A minibinder against a PilT protein-like protein

The surface that the binder covered was largely greasy, made of a short strand near the target's N-terminus, the faces of nearby helices and an aromatic loop, with a few charged side chains among them. The target was a PilT protein-like protein from Pseudomonadota, possibly a single domain of it, and the binder was an 85-residue helical miniprotein.

The target sequence: MESPSLYVPMTVVLELEWVLRAFYRFEAADFIRVVRHLLGLSHVVVGGREHVETALDWHHEGLDFADALHLAASAHCKEFLSFDDRRFAHRAERLALSPPVVIPR

The starting binder: MSKEIDLTLEDLENNPEEAIKIIIEEAEEAEKEYGDELVKQAKEMLEKALEEIKNTSPEELFDHKLYALVAMTIARKKYKEKENQ

Predicted complex (target, then binder):
Amino acid sequence: MESPSLYVPMTVVLELEWVLRAFYRFEAADFIRVVRHLLGLSHVVVGGREHVETALDWHHEGLDFADALHLAASAHCKEFLSFDDRRFAHRAERLALSPPVVIPR
Amino acid sequence: MSKEIDLTLEDLENNPEEAIKIIIEEAEEAEKEYGDELVKQAKEMLEKALEEIKNTSPEELFDHKLYALVAMTIARKKYKEKENQ
């Protein structure tokens, strides 16, 4: 019997962080290794794979994973990030150097 | 049952038989609580892997364990979402 394909949305990746970190007491580095391994499995499809990969890199550098994932997913919507409070995001992003949140003005 | 303190990444990597048994127990509890078909399938896959443990590579055993943990996470999230409806 073959393993069925498994679709893992980004919100499930966040829930998995809680399971591994809070319930099983994995450290951040352990969580990062597990998710990177998960991304390499042929039977597993991770929704927003590029955003998750970016968020893992930022998490490795010290950013909270949920914050990192939210920021990475926001970078995908580059132009529309400037609508609201995105001026704040631009300042935070310059400090992080990660997402090029671009606000023309 | 809460067995949270007995399963670490080191256990997943270095104690394959014990880790599989623990995860099967967790999957049985999740199956009862959530009634999720993905969890049931993941549990059956682990039971087969345990039966064939000497013929299964360490990488494959790790992948099966991880798959089951993710399946239970998916089921838990779906269950919580239904409760909010």

Every structure and every verdict on binding here was computed from a modelled interface, and none was measured. The binder's fourth helix made most of the contacts, while its first helix and the loop before it lay by target Y24, F26 and R33. Each candidate was built on the working design, the best so far, and compared with it. Substitutions always refer to the binder.

We begin with F62->Q/I74->G. F62 had rested against target H37, and I74 against target L6 and V12. Swapped into the working design, the pair was predicted to impair binding severely, and it was dropped. No reliable bound structure emerged. Glycine removes a side chain and tends to loosen a helix, so it may have left a hole, though the lost aromatic ring could also have mattered.

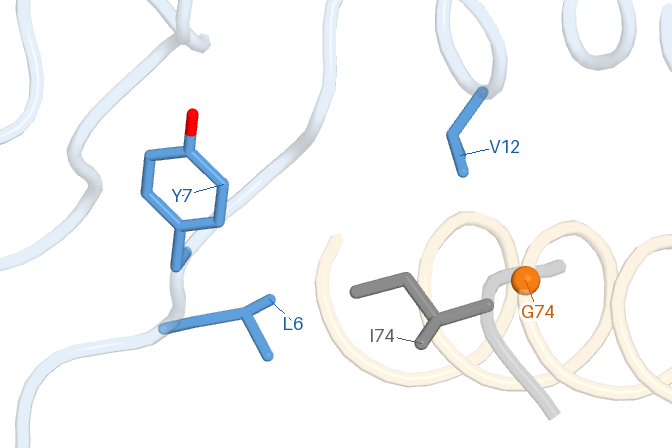
I74->G is shown by target L6, Y7 and V12, with the old side chain gray, the new one orange and target residues blue. Each close-up shows one of several predicted models, with close polar atoms joined by dashes; the text follows the consensus of the predictions, so the two can differ.

In V70->I/K77->F, the valine had sat among target L6, V8 and L38, and the lysine had lain along target T11 and V12. The predicted effect was a large drop in target engagement. The model could not place this binder with confidence. Both substitutions added bulk to the contact helix, so crowding was plausible at either site.

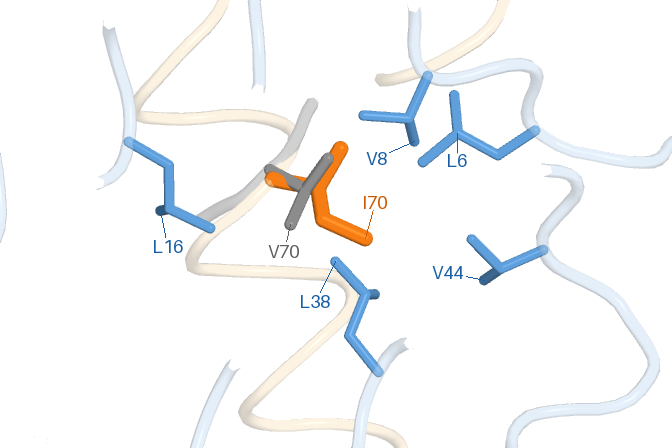
V70->I is shown among target L6, V8, L16, L38 and V44.

Next came L9->I/D63->L/K77->R. L9 had touched target F26 and D30, D63 had hydrogen-bonded to target H37 beside L41, and K77 had met target T11 and V12. This variant showed much poorer predicted binding, with no dependable pose. Leucine cannot make the aspartate's hydrogen bond, which was one possible cause among three.

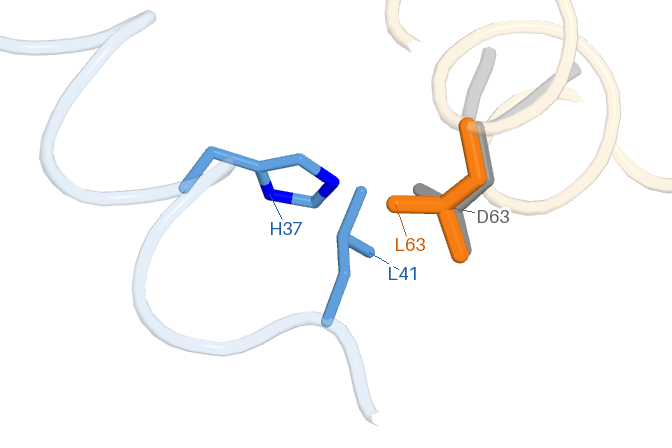
D63->L is overlaid on the earlier pose, by target H37 and L41.

L7->R/T73->V/K77->Y changed the contacts with target Y24, with target E15 and L16, and with target T11 and V12, respectively. The binder bearing them was expected to engage far less tightly than the working design. Its placement was uncertain. A charge may have been a poor substitute for leucine against the target's tyrosine, or the new ring at 77 may have been too large.

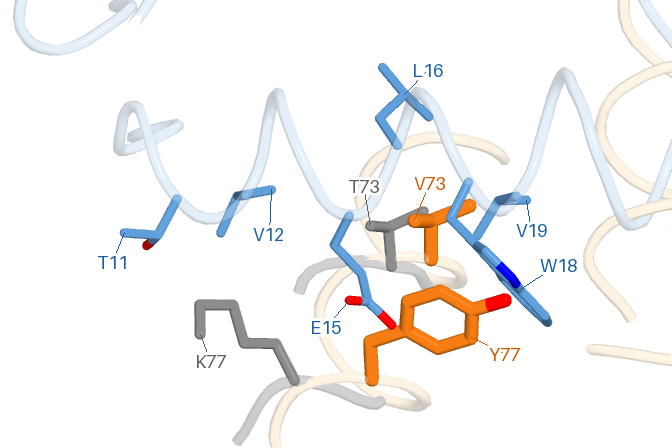
T73->V and K77->Y are overlaid on the earlier pose, near target T11, V12, E15, L16, W18 and V19.

In E4->D/L38->S/T73->L, E4 had had no steady partner, binder L38 had leaned on target L6, and T73 had met target E15 and L16. Modelling suggested that the binder roughly retained its affinity, and the starting sequence remained the working design. D4 stayed free, S38 only grazed target L6, and L73 lay against target V12 and L16. Elsewhere, binder I5 gained a backbone hydrogen bond to target Y24, while binder R76 lost touch with target W18, among other shifts. Gains and losses may have cancelled.

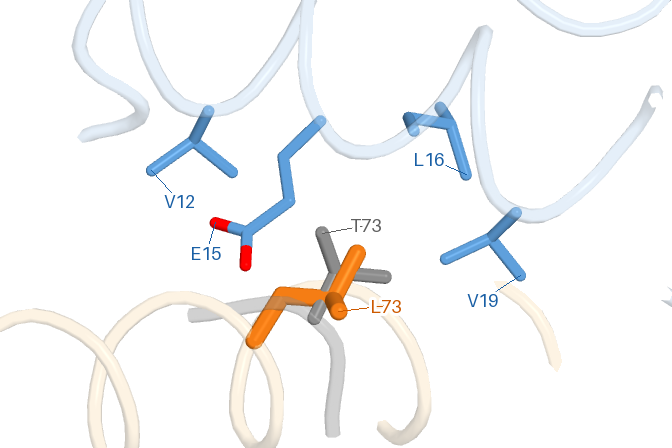
T73->L is shown with target V12, E15, L16 and V19.

Then came I5->Q/Y67->H/R76->L. I5 had made no lasting contact. Y67 had covered target S3, P4 and L6 and hydrogen-bonded to the P4 backbone, while R76 had formed a salt bridge with target E15 and lain against W18. Together, the substitutions were predicted to weaken binding greatly. No convincing complex was found. Leucine cannot pair with a glutamate and histidine has less reach than tyrosine, so two anchors may have gone at once.

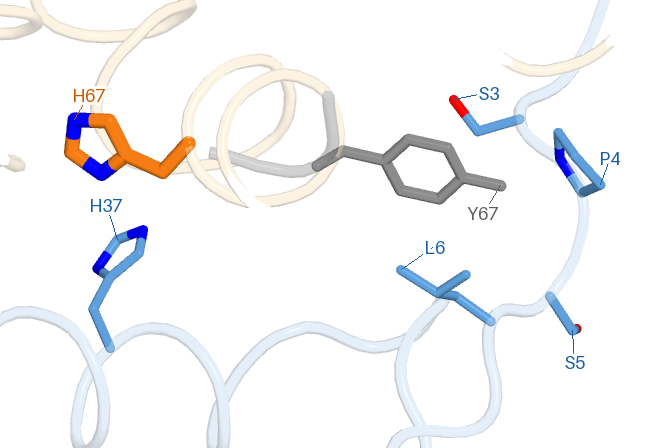
Y67->H is overlaid on the earlier pose, by target S3, P4, S5, L6 and H37.

E13->D/A71->I altered a glutamate that had formed a salt bridge with target R33 and an alanine with no steady target contact. Computed engagement fell sharply, and the pose was unresolved. Aspartate keeps the charge but may have been too short, while isoleucine may have crowded the fourth helix.

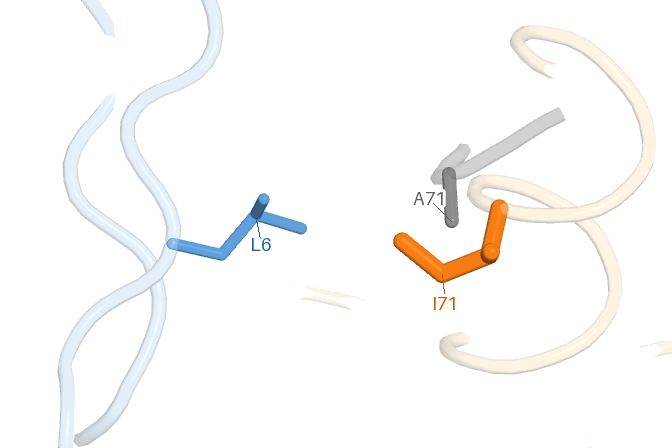
A71->I is shown near target L6.

In E4->K/K77->V, the glutamate had been free of the target and the lysine had run along target T11 and V12. This variant showed better predicted binding and became the working design. V77 nestled against target V12 and E15. K4 came near target R25, a like charge, which hardly explained a gain. However, binder I5 now touched target F23 and shared a backbone hydrogen bond with it, and binder L9 reached target R33. A compact, greasy side chain may have suited position 77 better than the rings and arginine tried earlier, but neither substitution was tested alone.

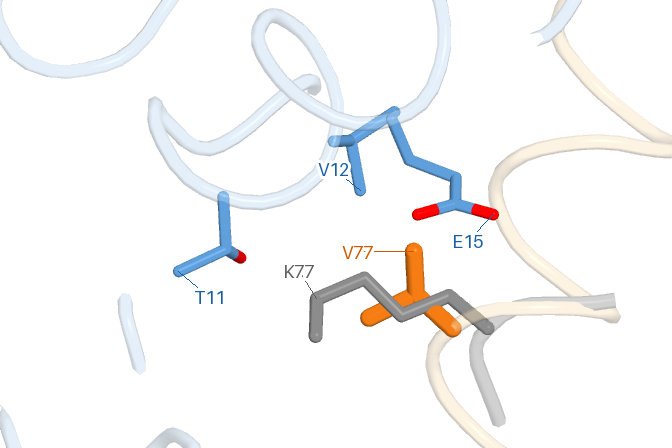
K77->V is shown with target T11, V12 and E15.

On that background came L12->V/E26->Y/V77->R. Binder L12 had rested on target F26, binder E26 had just brushed target F23 and Y24, and V77 had met target V12 and E15. This binder was predicted to hold far less tightly than the working design. It had no trustworthy pose. Arginine put a long, charged chain back at 77, and valine may have fallen short of the target's phenylalanine.

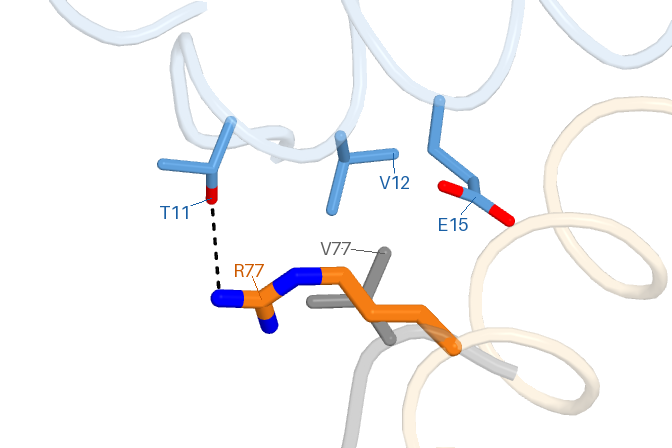
V77->R is shown with target T11, V12 and E15.

For M45->I/R76->K, the methionine had only skimmed target S3, whereas the arginine had lain against target E15 and W18, forming a salt bridge with the glutamate. Modelling suggested a large loss of affinity, without a settled structure. Lysine keeps the charge but lacks arginine's flat, hydrogen-bonding tip, which may matter here. The branched isoleucine could equally have disturbed the third helix.

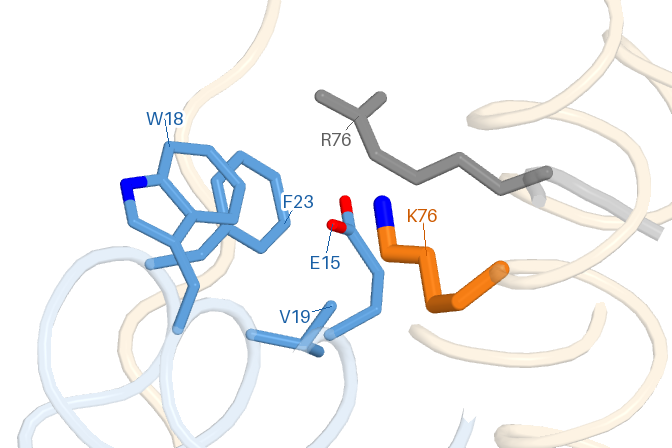
R76->K is overlaid on the earlier pose, among target E15, W18, V19 and F23.

I5->V/T8->S/K40->R made three conservative substitutions. I5 had touched target F23 and Y24, with its backbone bonded to F23, T8 had grazed target F26, and K40 had had no steady partner. Introduced into the working design, they were predicted to boost binding, and all three were carried forward. V5 kept the isoleucine's contacts, S8 settled against target R25, and R40 stayed clear of the target. Binder K4 now also lay on target F23. Smaller side chains may have let the binder's loop fit more snugly, though the credit could not be divided.

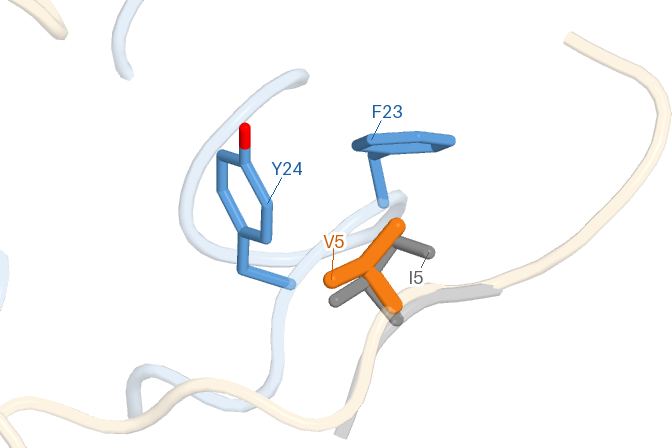
I5->V is shown with target F23 and Y24.

In K4->A/E26->I, the lysine had lain on target F23, and the glutamate had been at the fringe of target F23 and Y24. Predicted engagement was greatly reduced, and no reliable pose remained. Alanine may have been too short to keep the lysine's contact, or isoleucine may have unsettled the binder's second helix.

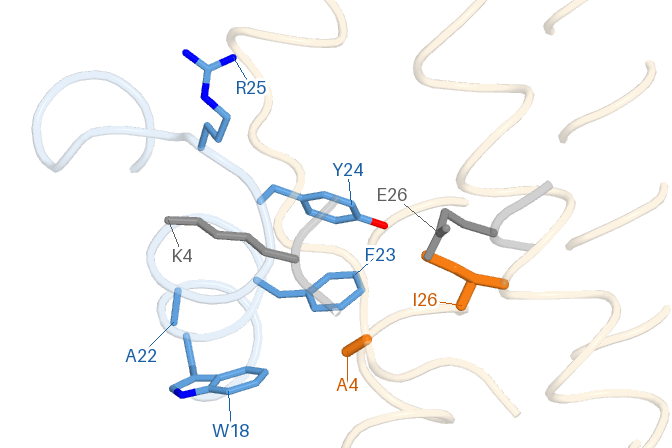
K4->A and E26->I are overlaid on the earlier pose, near target W18, A22, F23, Y24 and R25.

S2->G/L12->I/K80->R replaced a serine with no steady contact, the leucine on target F26, and a lysine that had formed a salt bridge with target E15. The variant showed far poorer computed binding and could not be placed confidently. Arginine could in principle have kept the bridge, so the old contacts gave no clear explanation. Possibly leucine's particular shape mattered at 12.

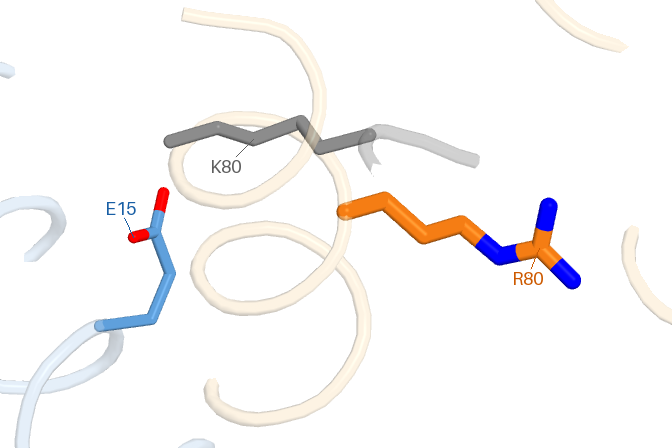
K80->R is overlaid on the earlier pose, beside target E15.

In M1->L/I74->Q, the methionine had touched target F23, and the isoleucine had covered target L6 and V12. This binder was expected to engage much less tightly than the working design. Q74 still touched target V12 and hydrogen-bonded to the backbone of target Y7, but it no longer covered L6, and binder L1 had no steady contact. A few contacts appeared at target P4 and V8. Meanwhile binder K4 came off target F23, V5 lost its backbone bond to that residue, and binder D6 lost its packing against target R25. The new hydrogen bond apparently did not make up for the lost packing and the loosened loop.

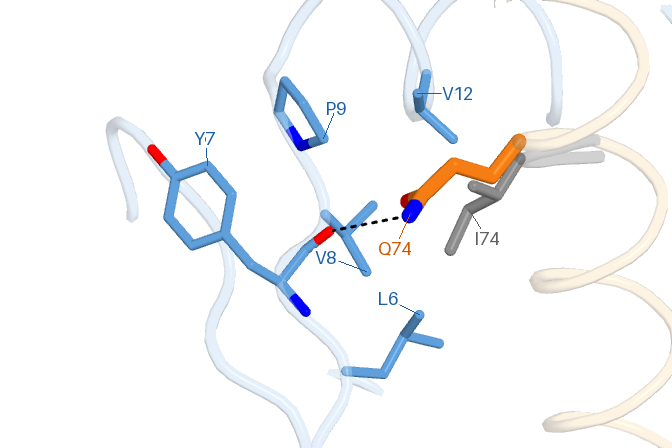
I74->Q is shown with target L6, Y7, V8, P9 and V12.

V5->Q/L12->G changed the valine bonded through its backbone to target F23 and resting on F23 and Y24, along with the leucine on target F26. Modelling suggested that the binder lost much of its affinity. No credible pose was found. Both substitutions withdrew greasy side chains from the target's aromatic loop, a likely reason.

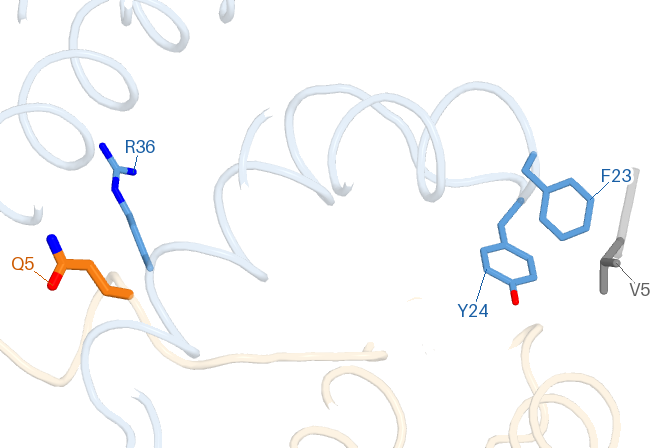
V5->Q is overlaid on the earlier pose, with target F23, Y24 and R36.

E26->K/Q41->R altered two marginal contacts, the glutamate's with target F23 and Y24 and the glutamine's with target P4. The pair was predicted to impair binding heavily, leaving the pose uncertain. Such faint contacts did not explain the result, although the added positive charge may have disturbed the binder itself.

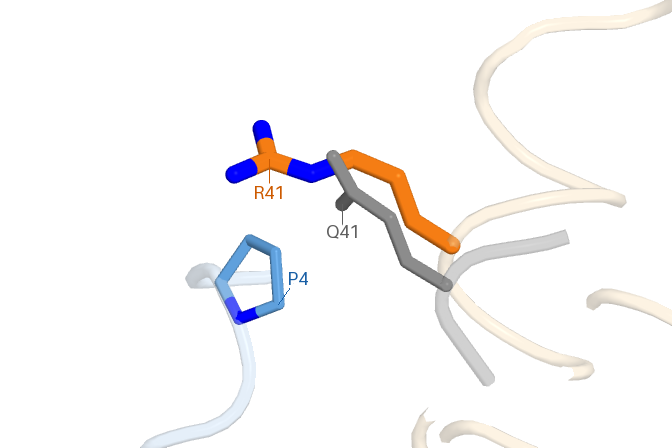
Q41->R is overlaid on the earlier pose, near target P4.

The best design overall carried E4->K/I5->V/T8->S/K40->R/K77->V. It had a confidently modelled interface and was predicted to bind far better than the start.

Its sequence: MSKKVDLSLEDLENNPEEAIKIIIEEAEEAEKEYGDELVRQAKEMLEKALEEIKNTSPEELFDHKLYALVAMTIARVKYKEKENQ

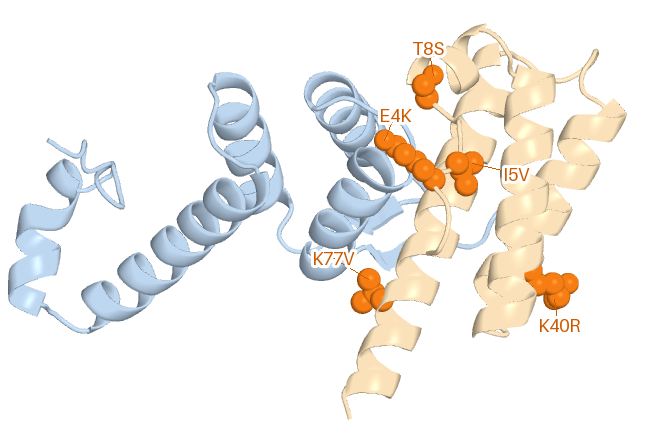
The whole final complex is shown with the target pale blue, the binder pale orange and side chains that differ from the start as orange spheres.

So what did this target want? The predictions favored a helix with greasy side chains at binder L66, V70 and I74, covering target L6, V12, V34 and L38, and a compact valine at 77. They favored keeping the aromatic F62 and hydrogen-bonding D63 at target H37, and Y67 against the target's N-terminus. Charged partners completed the face, with binder R76 and K80 at target E15, and binder E13 at target R33. Position 73 accepted threonine or, with other substitutions, leucine.

Along target F23 to F26, the predictions favored a close-fitting binder loop, with backbone hydrogen bonds from V5 and L7, a salt bridge from D6 to target R25, and binder L9 and L12 on target F26. They disfavored candidates with rings or arginine at 77, glycine or glutamine at 74, glutamine at 5, or any replacement tried for binder L12, E26 or R76. Since every candidate combined substitutions, these were cautions drawn from patterns, with no single residue proved responsible.